User: The target is the baseplate assembly protein from Pseudomonadota: MSGMNVSTGKALTGMDHIKQSITDILTTPLGSRVMRREYGSLLPSLIDQPLNGATLLRAYSAVVVAINEWEPRIRLERIVKLVNSDKPGTALLEMDVVHVSGTTATAQRIAVSISNGGAI

The starting nanobody, numbered sequentially along its chain, is: QLQLVESGGGLVQAGGSLRLSCTASGSIRNAGWFRQGPGKEREFVAVISWPNGSTYYVDSVKGRFTISRDNAKNTLYLQMNSLKSEDTAVYYCAARASYWSPFDYWGKGTRVTVSS

The two are predicted to dock like this:
């Protein structure tokens, strides 16, 4: 599946489109979309606090659930890193995913910066 | 309202195997296994998505544990192979039935002890 990269105008490949979708899913607070309140993840609401112990457990669960619910074109293999960044309300997520298209499987590491509603 | 009941825990020698079961009283959207070792915080073990069957495992159990489900019995399983002493823990079944929480419902736990 192809789309257009809005910042450059270049055509997006299937995996680039999927990465954009994953970013949108994980950064969209649940209930924030009027026409689809279930879309998104709990992750934006979880990153206001330090990601340790129980809060990290909740954040891991939020990532797994959201990707499994809303991005069926990939299989989440591993969460490599999920940590607070230096900016308030922001976290860095690295994960390994596999995209299956027909008979082809493509492994990729995806890095996403998640912000809880900031413009940055 | 959703009730989860674990079973299958017990004492097993290192290198051995156990299969845990978790029977739910109602519909499950996502389900998983968590564990808490002696003196440790509760940690994530594995999860399975009901819609597409996708699974995720923590690295320490990958290749040794398999999560699965039986929709007809409304039952979640954890097959644990090549058990190590660090797998000793109380294992909890947890499930998501709500869009507003990753896991709303928890079982009481089943104890697994791995002897050396």
């Amino acid at each position: 599946m192809s789309g257009m990269n809005v910042s450059t105008g270049k055509a997006l490949t299937g995996m680039d489109h999927i990465k954009q979708s994953i970013t949108d899913i994980l950064t969209t607070p649940l209930g924030s979309r009027v026409m689809r309140r279930e879309y998104g993840s709990l992750l934006p609401s979880l990153i206001d606090q330090p990601l340790n112990g129980a809060t990290l457990l909740r954040a891991y669960s939020a990532v797994v659930v959201a990707i499994n619910e809303w991005e069926p074109r990939i299989r989440l293999e591993r969460i490599v890193k999920l940590v607070n960044s230096d900016k308030p309300g922001t976290a860095l997520l690295e994960m390994d995913v596999v995209h299956v298209s027909g008979t082809t499987a493509t492994a990729q590491r995806i890095a996403v910066s998640i912000s809880n509603g900031g413009a940055i | 309202q959703l009730q989860l009941v674990e079973s299958g825990g017990g004492l097993v020698q290192a290198g051995g195997s156990l299969r845990l079961s978790c029977t739910a009283s109602g519909s499950i959207r996502n389900a998983g296994w968590f564990r808490q070792g002696p003196g440790k915080e509760r940690e994530f073990v594995a999860v399975i998505s009901w819609p597409n069957g996708s699974t995720y495992y923590v690295d320490s159990v990958k290749g040794r544990f398999t999560i699965s489900r039986d929709n007809a019995k409304n039952t979640l399983y954890l097959q644990m192979n090549s058990l190590k002493s660090e797998d000793t823990a109380v294992y909890y079944c947890a499930a998501r039935a709500s869009y507003w929480s990753p896991f709303d419902y928890w079982g009481k736990g089943t104890r697994v002890t791995v002897s050396s």

Model: All structures and binding outcomes here are computed predictions, not measurements.

User: What does Asn30Lys do in the binder?

Model: Asn30 rests against the target's Val65. The variant comes out behind the starting design in the prediction and has no reliable placement. A long, charged side chain may fit poorly beside that hydrophobic helix residue. The start remains the template.

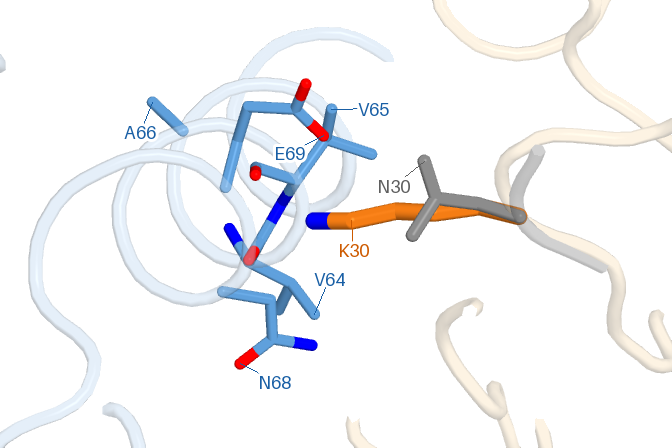
Asn30Lys is overlaid on the earlier pose near target Val65 and Glu69, with the old side chain gray, the new one orange and target residues blue. Throughout, dashed lines are the polar contacts of just the one model drawn; the text counts only contacts that most of the models share.

User: How about Ser54Asn?

Model: Ser54 only grazes the target's Asn68. Predicted affinity rises, and this variant becomes the template. Asn54 settles against Asn68, probably because its longer polar side chain spans a gap that serine leaves open.

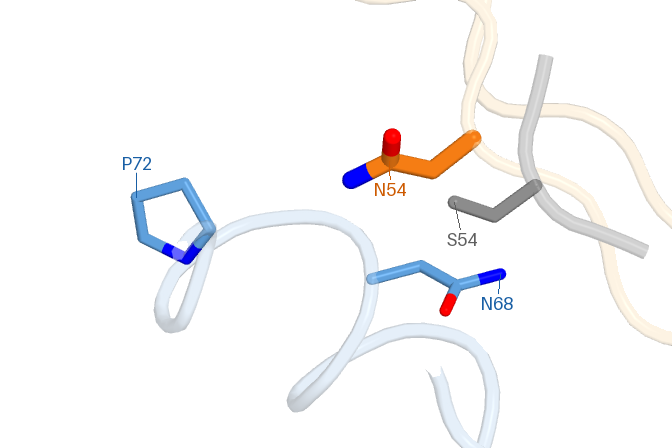
Ser54Asn is shown beside target Asn68 and Pro72.

User: And next door, Thr55Asn?

Model: Thr55 lightly brushes the target's Asn68 and Leu76. The variant ranks worse and is dropped. Asn55 makes a backbone hydrogen bond to Asn68 but no longer reaches Leu76, so the contacts offer no clear explanation.

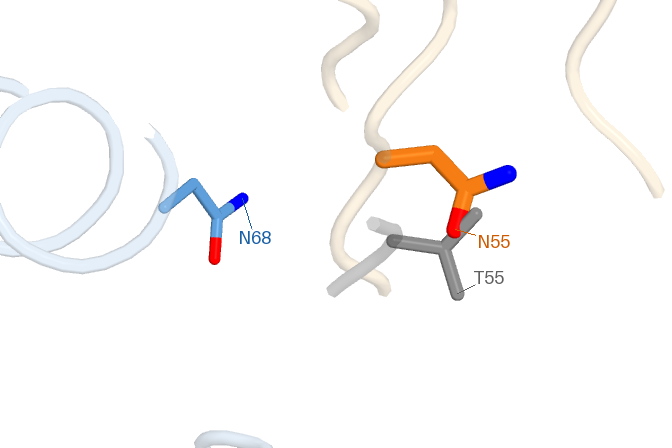
Thr55Asn is shown with target Asn68.

User: What happens with Asn52Arg + Trp100Pro?

Model: Asn52 hydrogen-bonds to the backbone of target Asn68, while Trp100 lies against target Leu30. The ranking hardly moves, and the template stays. Arg52 bonds to the backbones of target Asn68 and Glu69 and meets Pro72, whereas Pro100 only skims Leu30 and Leu42. Elsewhere, binder Ser49 gains a hydrogen bond to Asn68, and binder Arg96 leaves target Val65. Gains and losses may cancel.

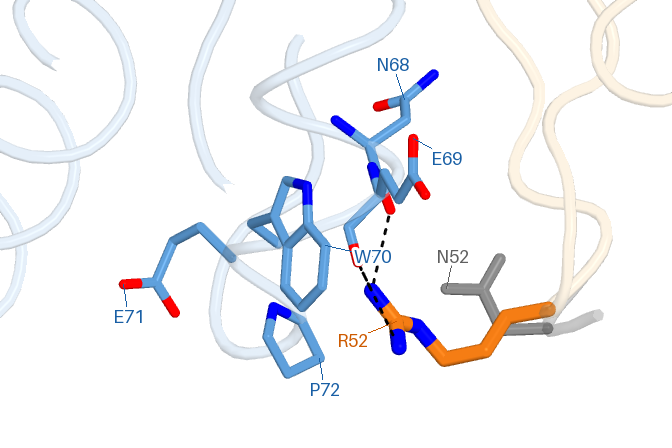
Asn52Arg is shown near target Asn68, Glu69 and Pro72.

User: What about Tyr99Phe?

Model: Tyr99 leans on Glu38 in a target loop. Predicted affinity is about the same, so the swap is not kept. Phe99 retains that contact and adds target Leu30, suggesting the hydroxyl is dispensable.

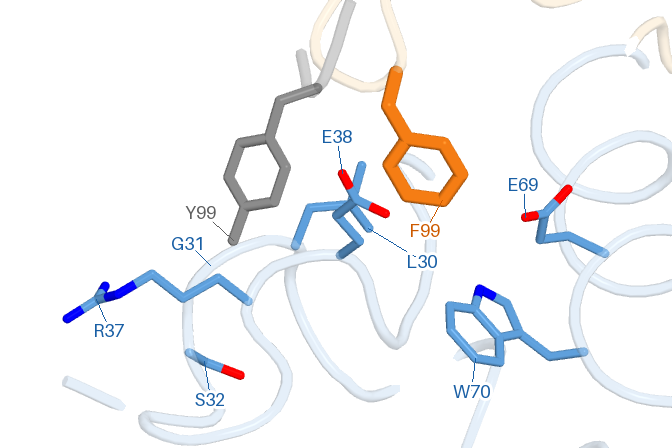
Tyr99Phe is shown among target Leu30, Arg37 and Glu38.

User: How does Tyr56Trp fare?

Model: Tyr56 nestles against the target's Val64, Leu76, Glu77 and Arg78 and hydrogen-bonds to the backbone of Ile79. The modelled interaction gets weaker, with no dependable pose. Tryptophan is bulkier and lacks the hydroxyl, so it probably cannot reproduce that fit between helix and strand.

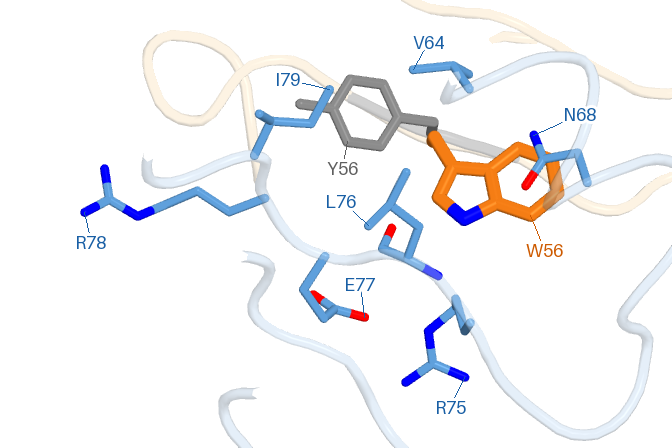
Tyr56Trp is overlaid on the earlier pose near target Val64, Leu76 and Ile79.

User: And Arg29Tyr + Tyr56Phe?

Model: In the template, Arg29 forms a salt bridge with target Glu38, and Tyr56 bonds to the strand at target Ile79. This variant ranks far worse and cannot be placed with confidence. Losing the charge, the hydroxyl or both could be responsible.

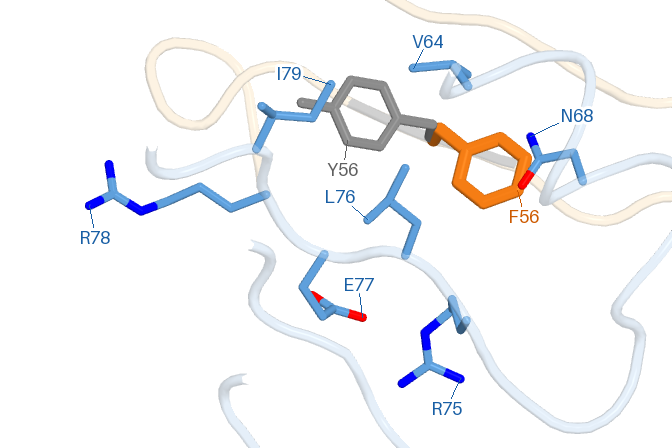
Tyr56Phe is overlaid on the earlier pose beside target Val64, Arg78 and Ile79.

User: What does Asn52Lys do?

Model: Asn52 has its hydrogen bond to the backbone of target Asn68. The variant is less likely to bind, by the model, and its pose is uncertain. Lysine may lose that bond, though charge and length alone are doubtful explanations, since arginine keeps it in the earlier pair.

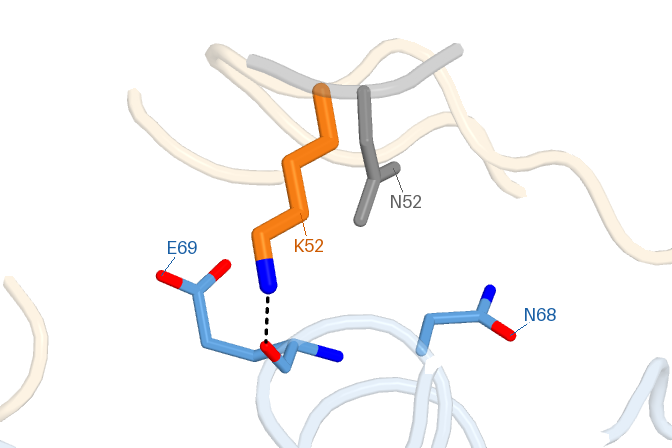
Asn52Lys is shown with target Asn68 and Glu69.

User: How about Asn54Phe?

Model: Asn54 sits against the target's Asn68. Predicted affinity falls sharply, and no trustworthy arrangement emerges. A large nonpolar ring probably suits this polar spot much less than serine or asparagine does.

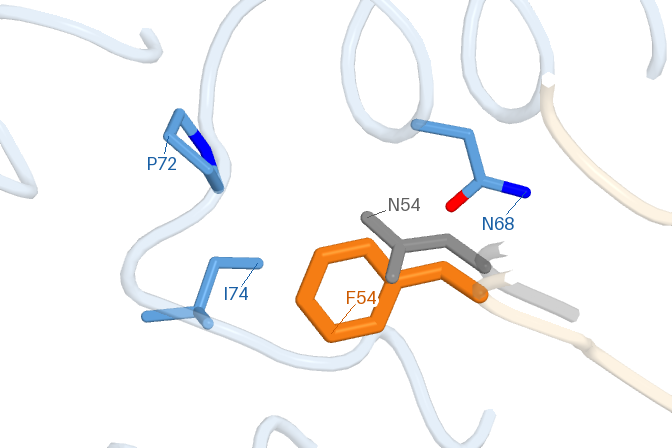
Asn54Phe is overlaid on the earlier pose near target Asn68, Pro72 and Ile74.

User: What comes of Arg29Tyr + Arg96Val?

Model: Arg29 pairs with target Glu38, and Arg96 lies along target Val65. The variant comes out far behind in the prediction, without a settled pose. Removing positive charges near the target's Glu38 and Glu69 is a plausible cause, but neither swap is isolated.

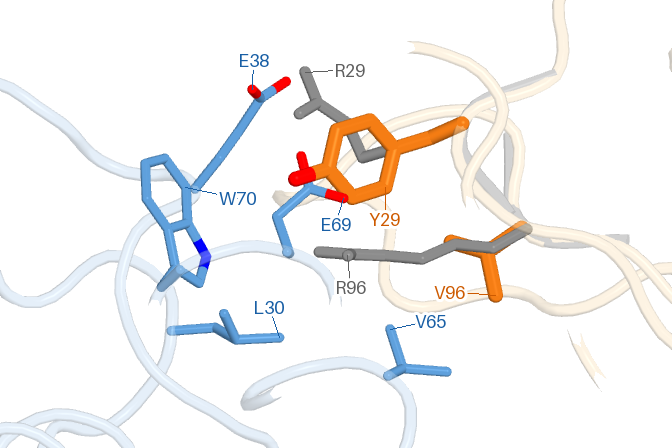
Arg29Tyr + Arg96Val is overlaid on the earlier pose near target Glu38, Val65 and Glu69.

User: And Trp100Arg?

Model: Trp100 rests on the target's Leu30. The modelled interaction gets stronger, making this the template, with Asn54 retained. Arg100 only brushes target Leu30, Gly31 and Leu42, while binder Thr55 gains a backbone hydrogen bond to target Asn68. The local contacts do not explain the gain, which might reflect a small shift in how the binder sits.

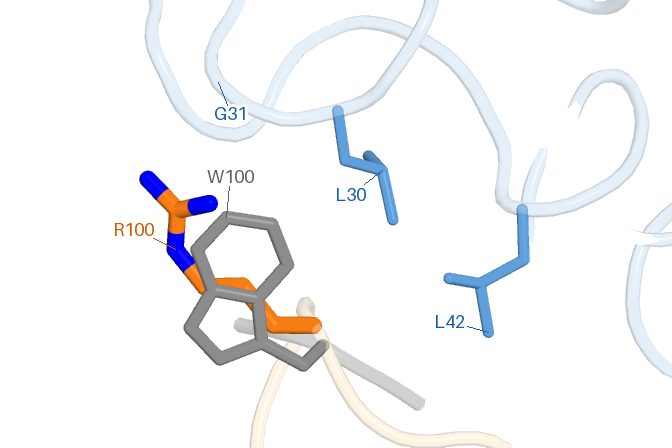
Trp100Arg is shown beside target Leu30, Gly31 and Leu42.

User: What does Tyr99Phe do on this template?

Model: Tyr99 now touches the target's Leu30, Arg37 and Glu38. The variant ranks about level and is not adopted. Phe99 keeps the same partners, again suggesting that the hydroxyl adds little.

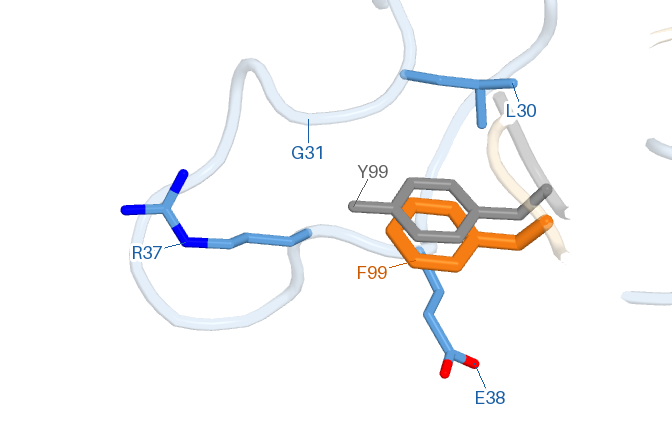
Tyr99Phe is shown with target Leu30, Gly31, Arg37 and Glu38.

User: How does Asn52Ser fare?

Model: Here Asn52 makes only glancing contact with target Asn68 and Glu69. Predicted affinity falls. Ser52 grazes just Asn68, and binder Thr55 loses its backbone bond to that residue. The shorter side chain may support this binder loop less well.

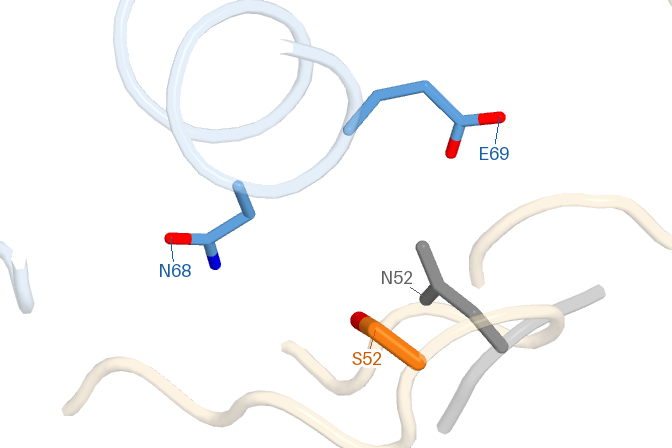
Asn52Ser is shown near target Asn68 and Glu69.

User: What about Tyr56Ile?

Model: Tyr56 fits against target Val64, Leu76 and Arg78 while bonding to the Ile79 backbone. By the model, the variant is far less likely to bind, and its placement is unreliable. Isoleucine has neither ring nor hydroxyl, so hydrophobicity alone appears insufficient here.

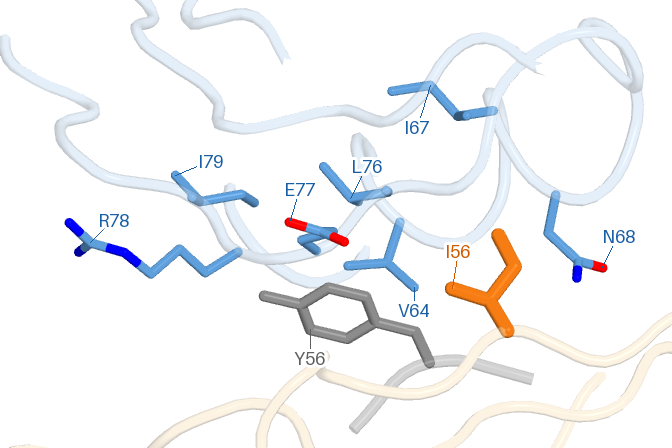
Tyr56Ile is shown among target Val64, Leu76, Arg78 and Ile79.

User: And Arg29Leu + Tyr56Arg?

Model: Arg29 now forms salt bridges with target Glu38 and Glu69, while Tyr56 occupies its site between helix and strand. The variant ranks far worse, with no convincing pose. Leucine cannot pair with the glutamates, and Arg56 would bring positive charge near target Arg78. Either could contribute.

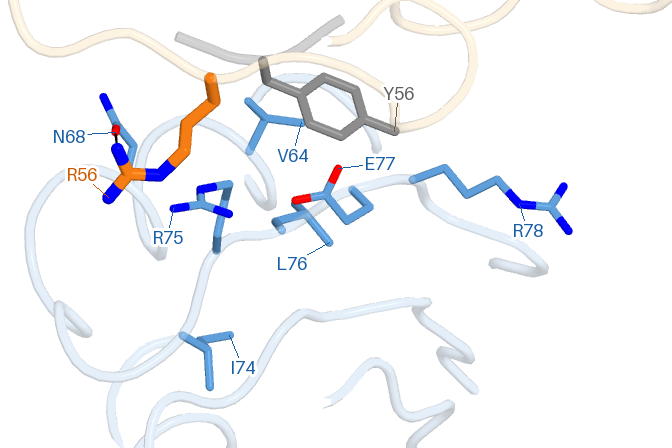
Tyr56Arg is shown near target Val64, Leu76 and Arg78.

User: What happens with Asp104Gln?

Model: Asp104 has no consistent contact with the target. The modelled interaction is essentially unchanged, and the template stays. Gln104 finds no lasting partner either, so this charge seems to matter little.

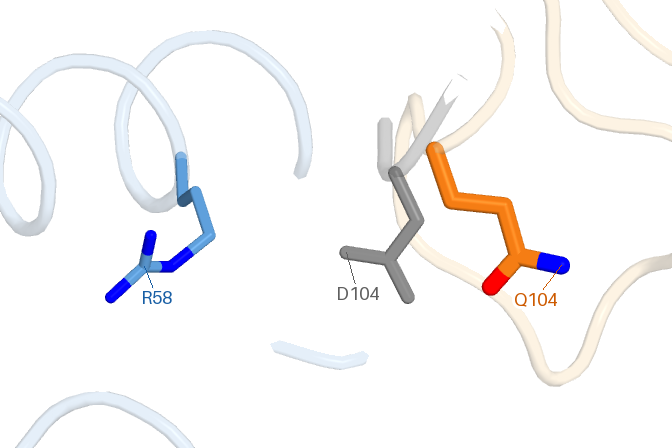
Asp104Gln is shown with target Arg58.

User: How about Tyr99Val?

Model: Tyr99 lies across target Leu30, Arg37 and Glu38. Predicted affinity holds roughly steady, and tyrosine is retained. Val99 reaches only Glu38, which suggests the ring's wider contacts with these loops contribute little.

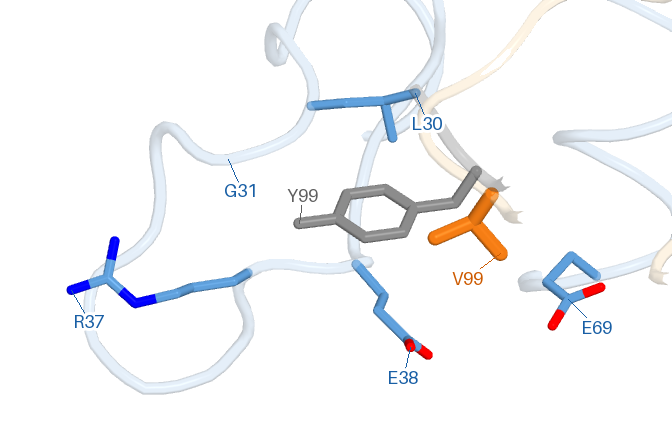
Tyr99Val is shown beside target Leu30, Arg37 and Glu38.

User: What does Thr55Asn + Pro102Leu do?

Model: Thr55 makes a backbone hydrogen bond to target Asn68, and Pro102 touches target Leu42. The pair comes out ahead in the prediction and becomes the template. Leu102 keeps Leu42 and extends to target Arg58 and Ala62, while Asn55 merely skims Asn68. Binder Phe44 also picks up target Leu57, and binder Arg96 gains a salt bridge with target Glu69.

Leucine plausibly fills more of the space between the target's helices. Thr55Asn alone ranks worse on an earlier template, which hints at Leu102 as the source, but no variant isolates it.

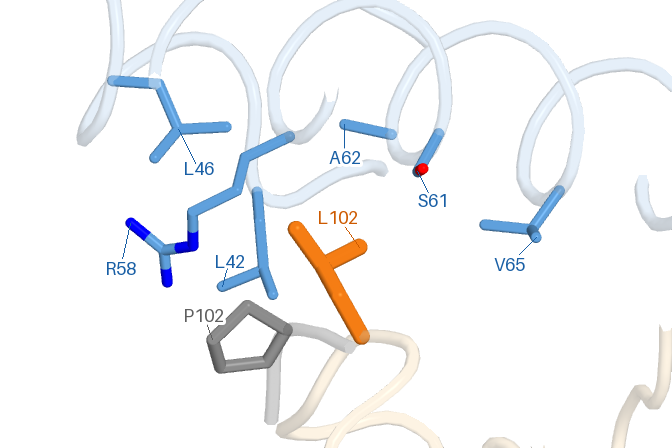
Pro102Leu is shown among target Leu42, Arg58 and Ala62.

User: And Asn54Ile + Phe103Lys?

Model: Asn54 rests on target Asn68 and bonds to its backbone, while Phe103 covers target Ser61 and Val65. The modelled interaction gets much weaker, leaving no credible pose. Isoleucine removes a hydrogen-bonding amide, and lysine puts charge on a largely nonpolar patch. Both may hurt, but their effects cannot be separated.

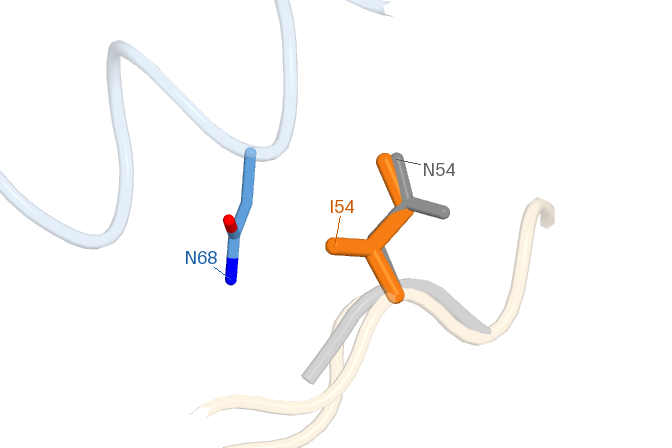
Asn54Ile is overlaid on the earlier pose beside target Asn68.

User: Which design is best overall?

Model: It is the template carrying Ser54Asn + Thr55Asn + Trp100Arg + Pro102Leu: QLQLVESGGGLVQAGGSLRLSCTASGSIRNAGWFRQGPGKEREFVAVISWPNGNNYYVDSVKGRFTISRDNAKNTLYLQMNSLKSEDTAVYYCAARASYRSLFDYWGKGTRVTVSS

It ranks far better than the start, although its predicted interface is only moderately confident.

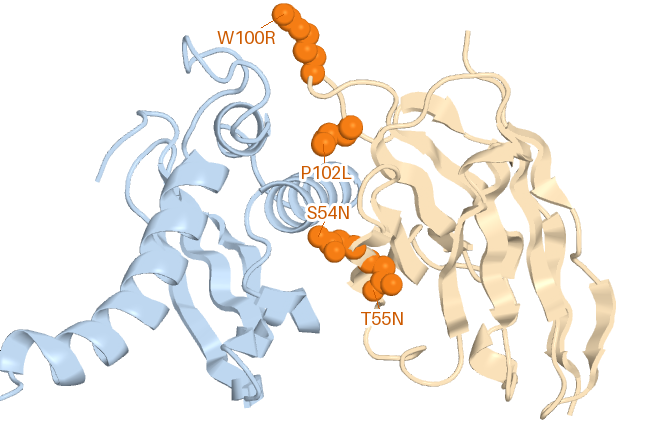
The whole final complex shows the target in pale blue and the binder in pale orange, with side chains that differ from the start as orange spheres.

User: What does this target want from a binder?

Model: The predictions favor tyrosine at binder position 56, where it meets target Val64, Leu76 and Arg78 and hydrogen-bonds to the Ile79 backbone. Every variant replacing it ranks worse. Nearby, binder Asp59 and Lys62 pair with target Arg78 and Glu77, though neither is varied. Around target Asn68, asparagine is favored at binder position 54, and it outranks lysine and serine at 52.

Along the target's helices, the predictions favor nonpolar cover: binder Leu102 against Leu42 and Ala62, Phe103 against Ser61 and Val65, and Phe34 and Phe44 against Leu57. They also favor binder Arg29 and Arg96 facing the acidic patch of target Glu38 and Glu69. These preferences rest on contacts and paired swaps. Arginine outranks tryptophan at binder position 100, while 99 and 104 tolerate the swaps tried.

By the model, the things to avoid in the binder are lysine at 30 or 52, hydrophobic side chains at 54 and the loss of Tyr56, and probably also adding charge at 103 or removing it at 29 and 96.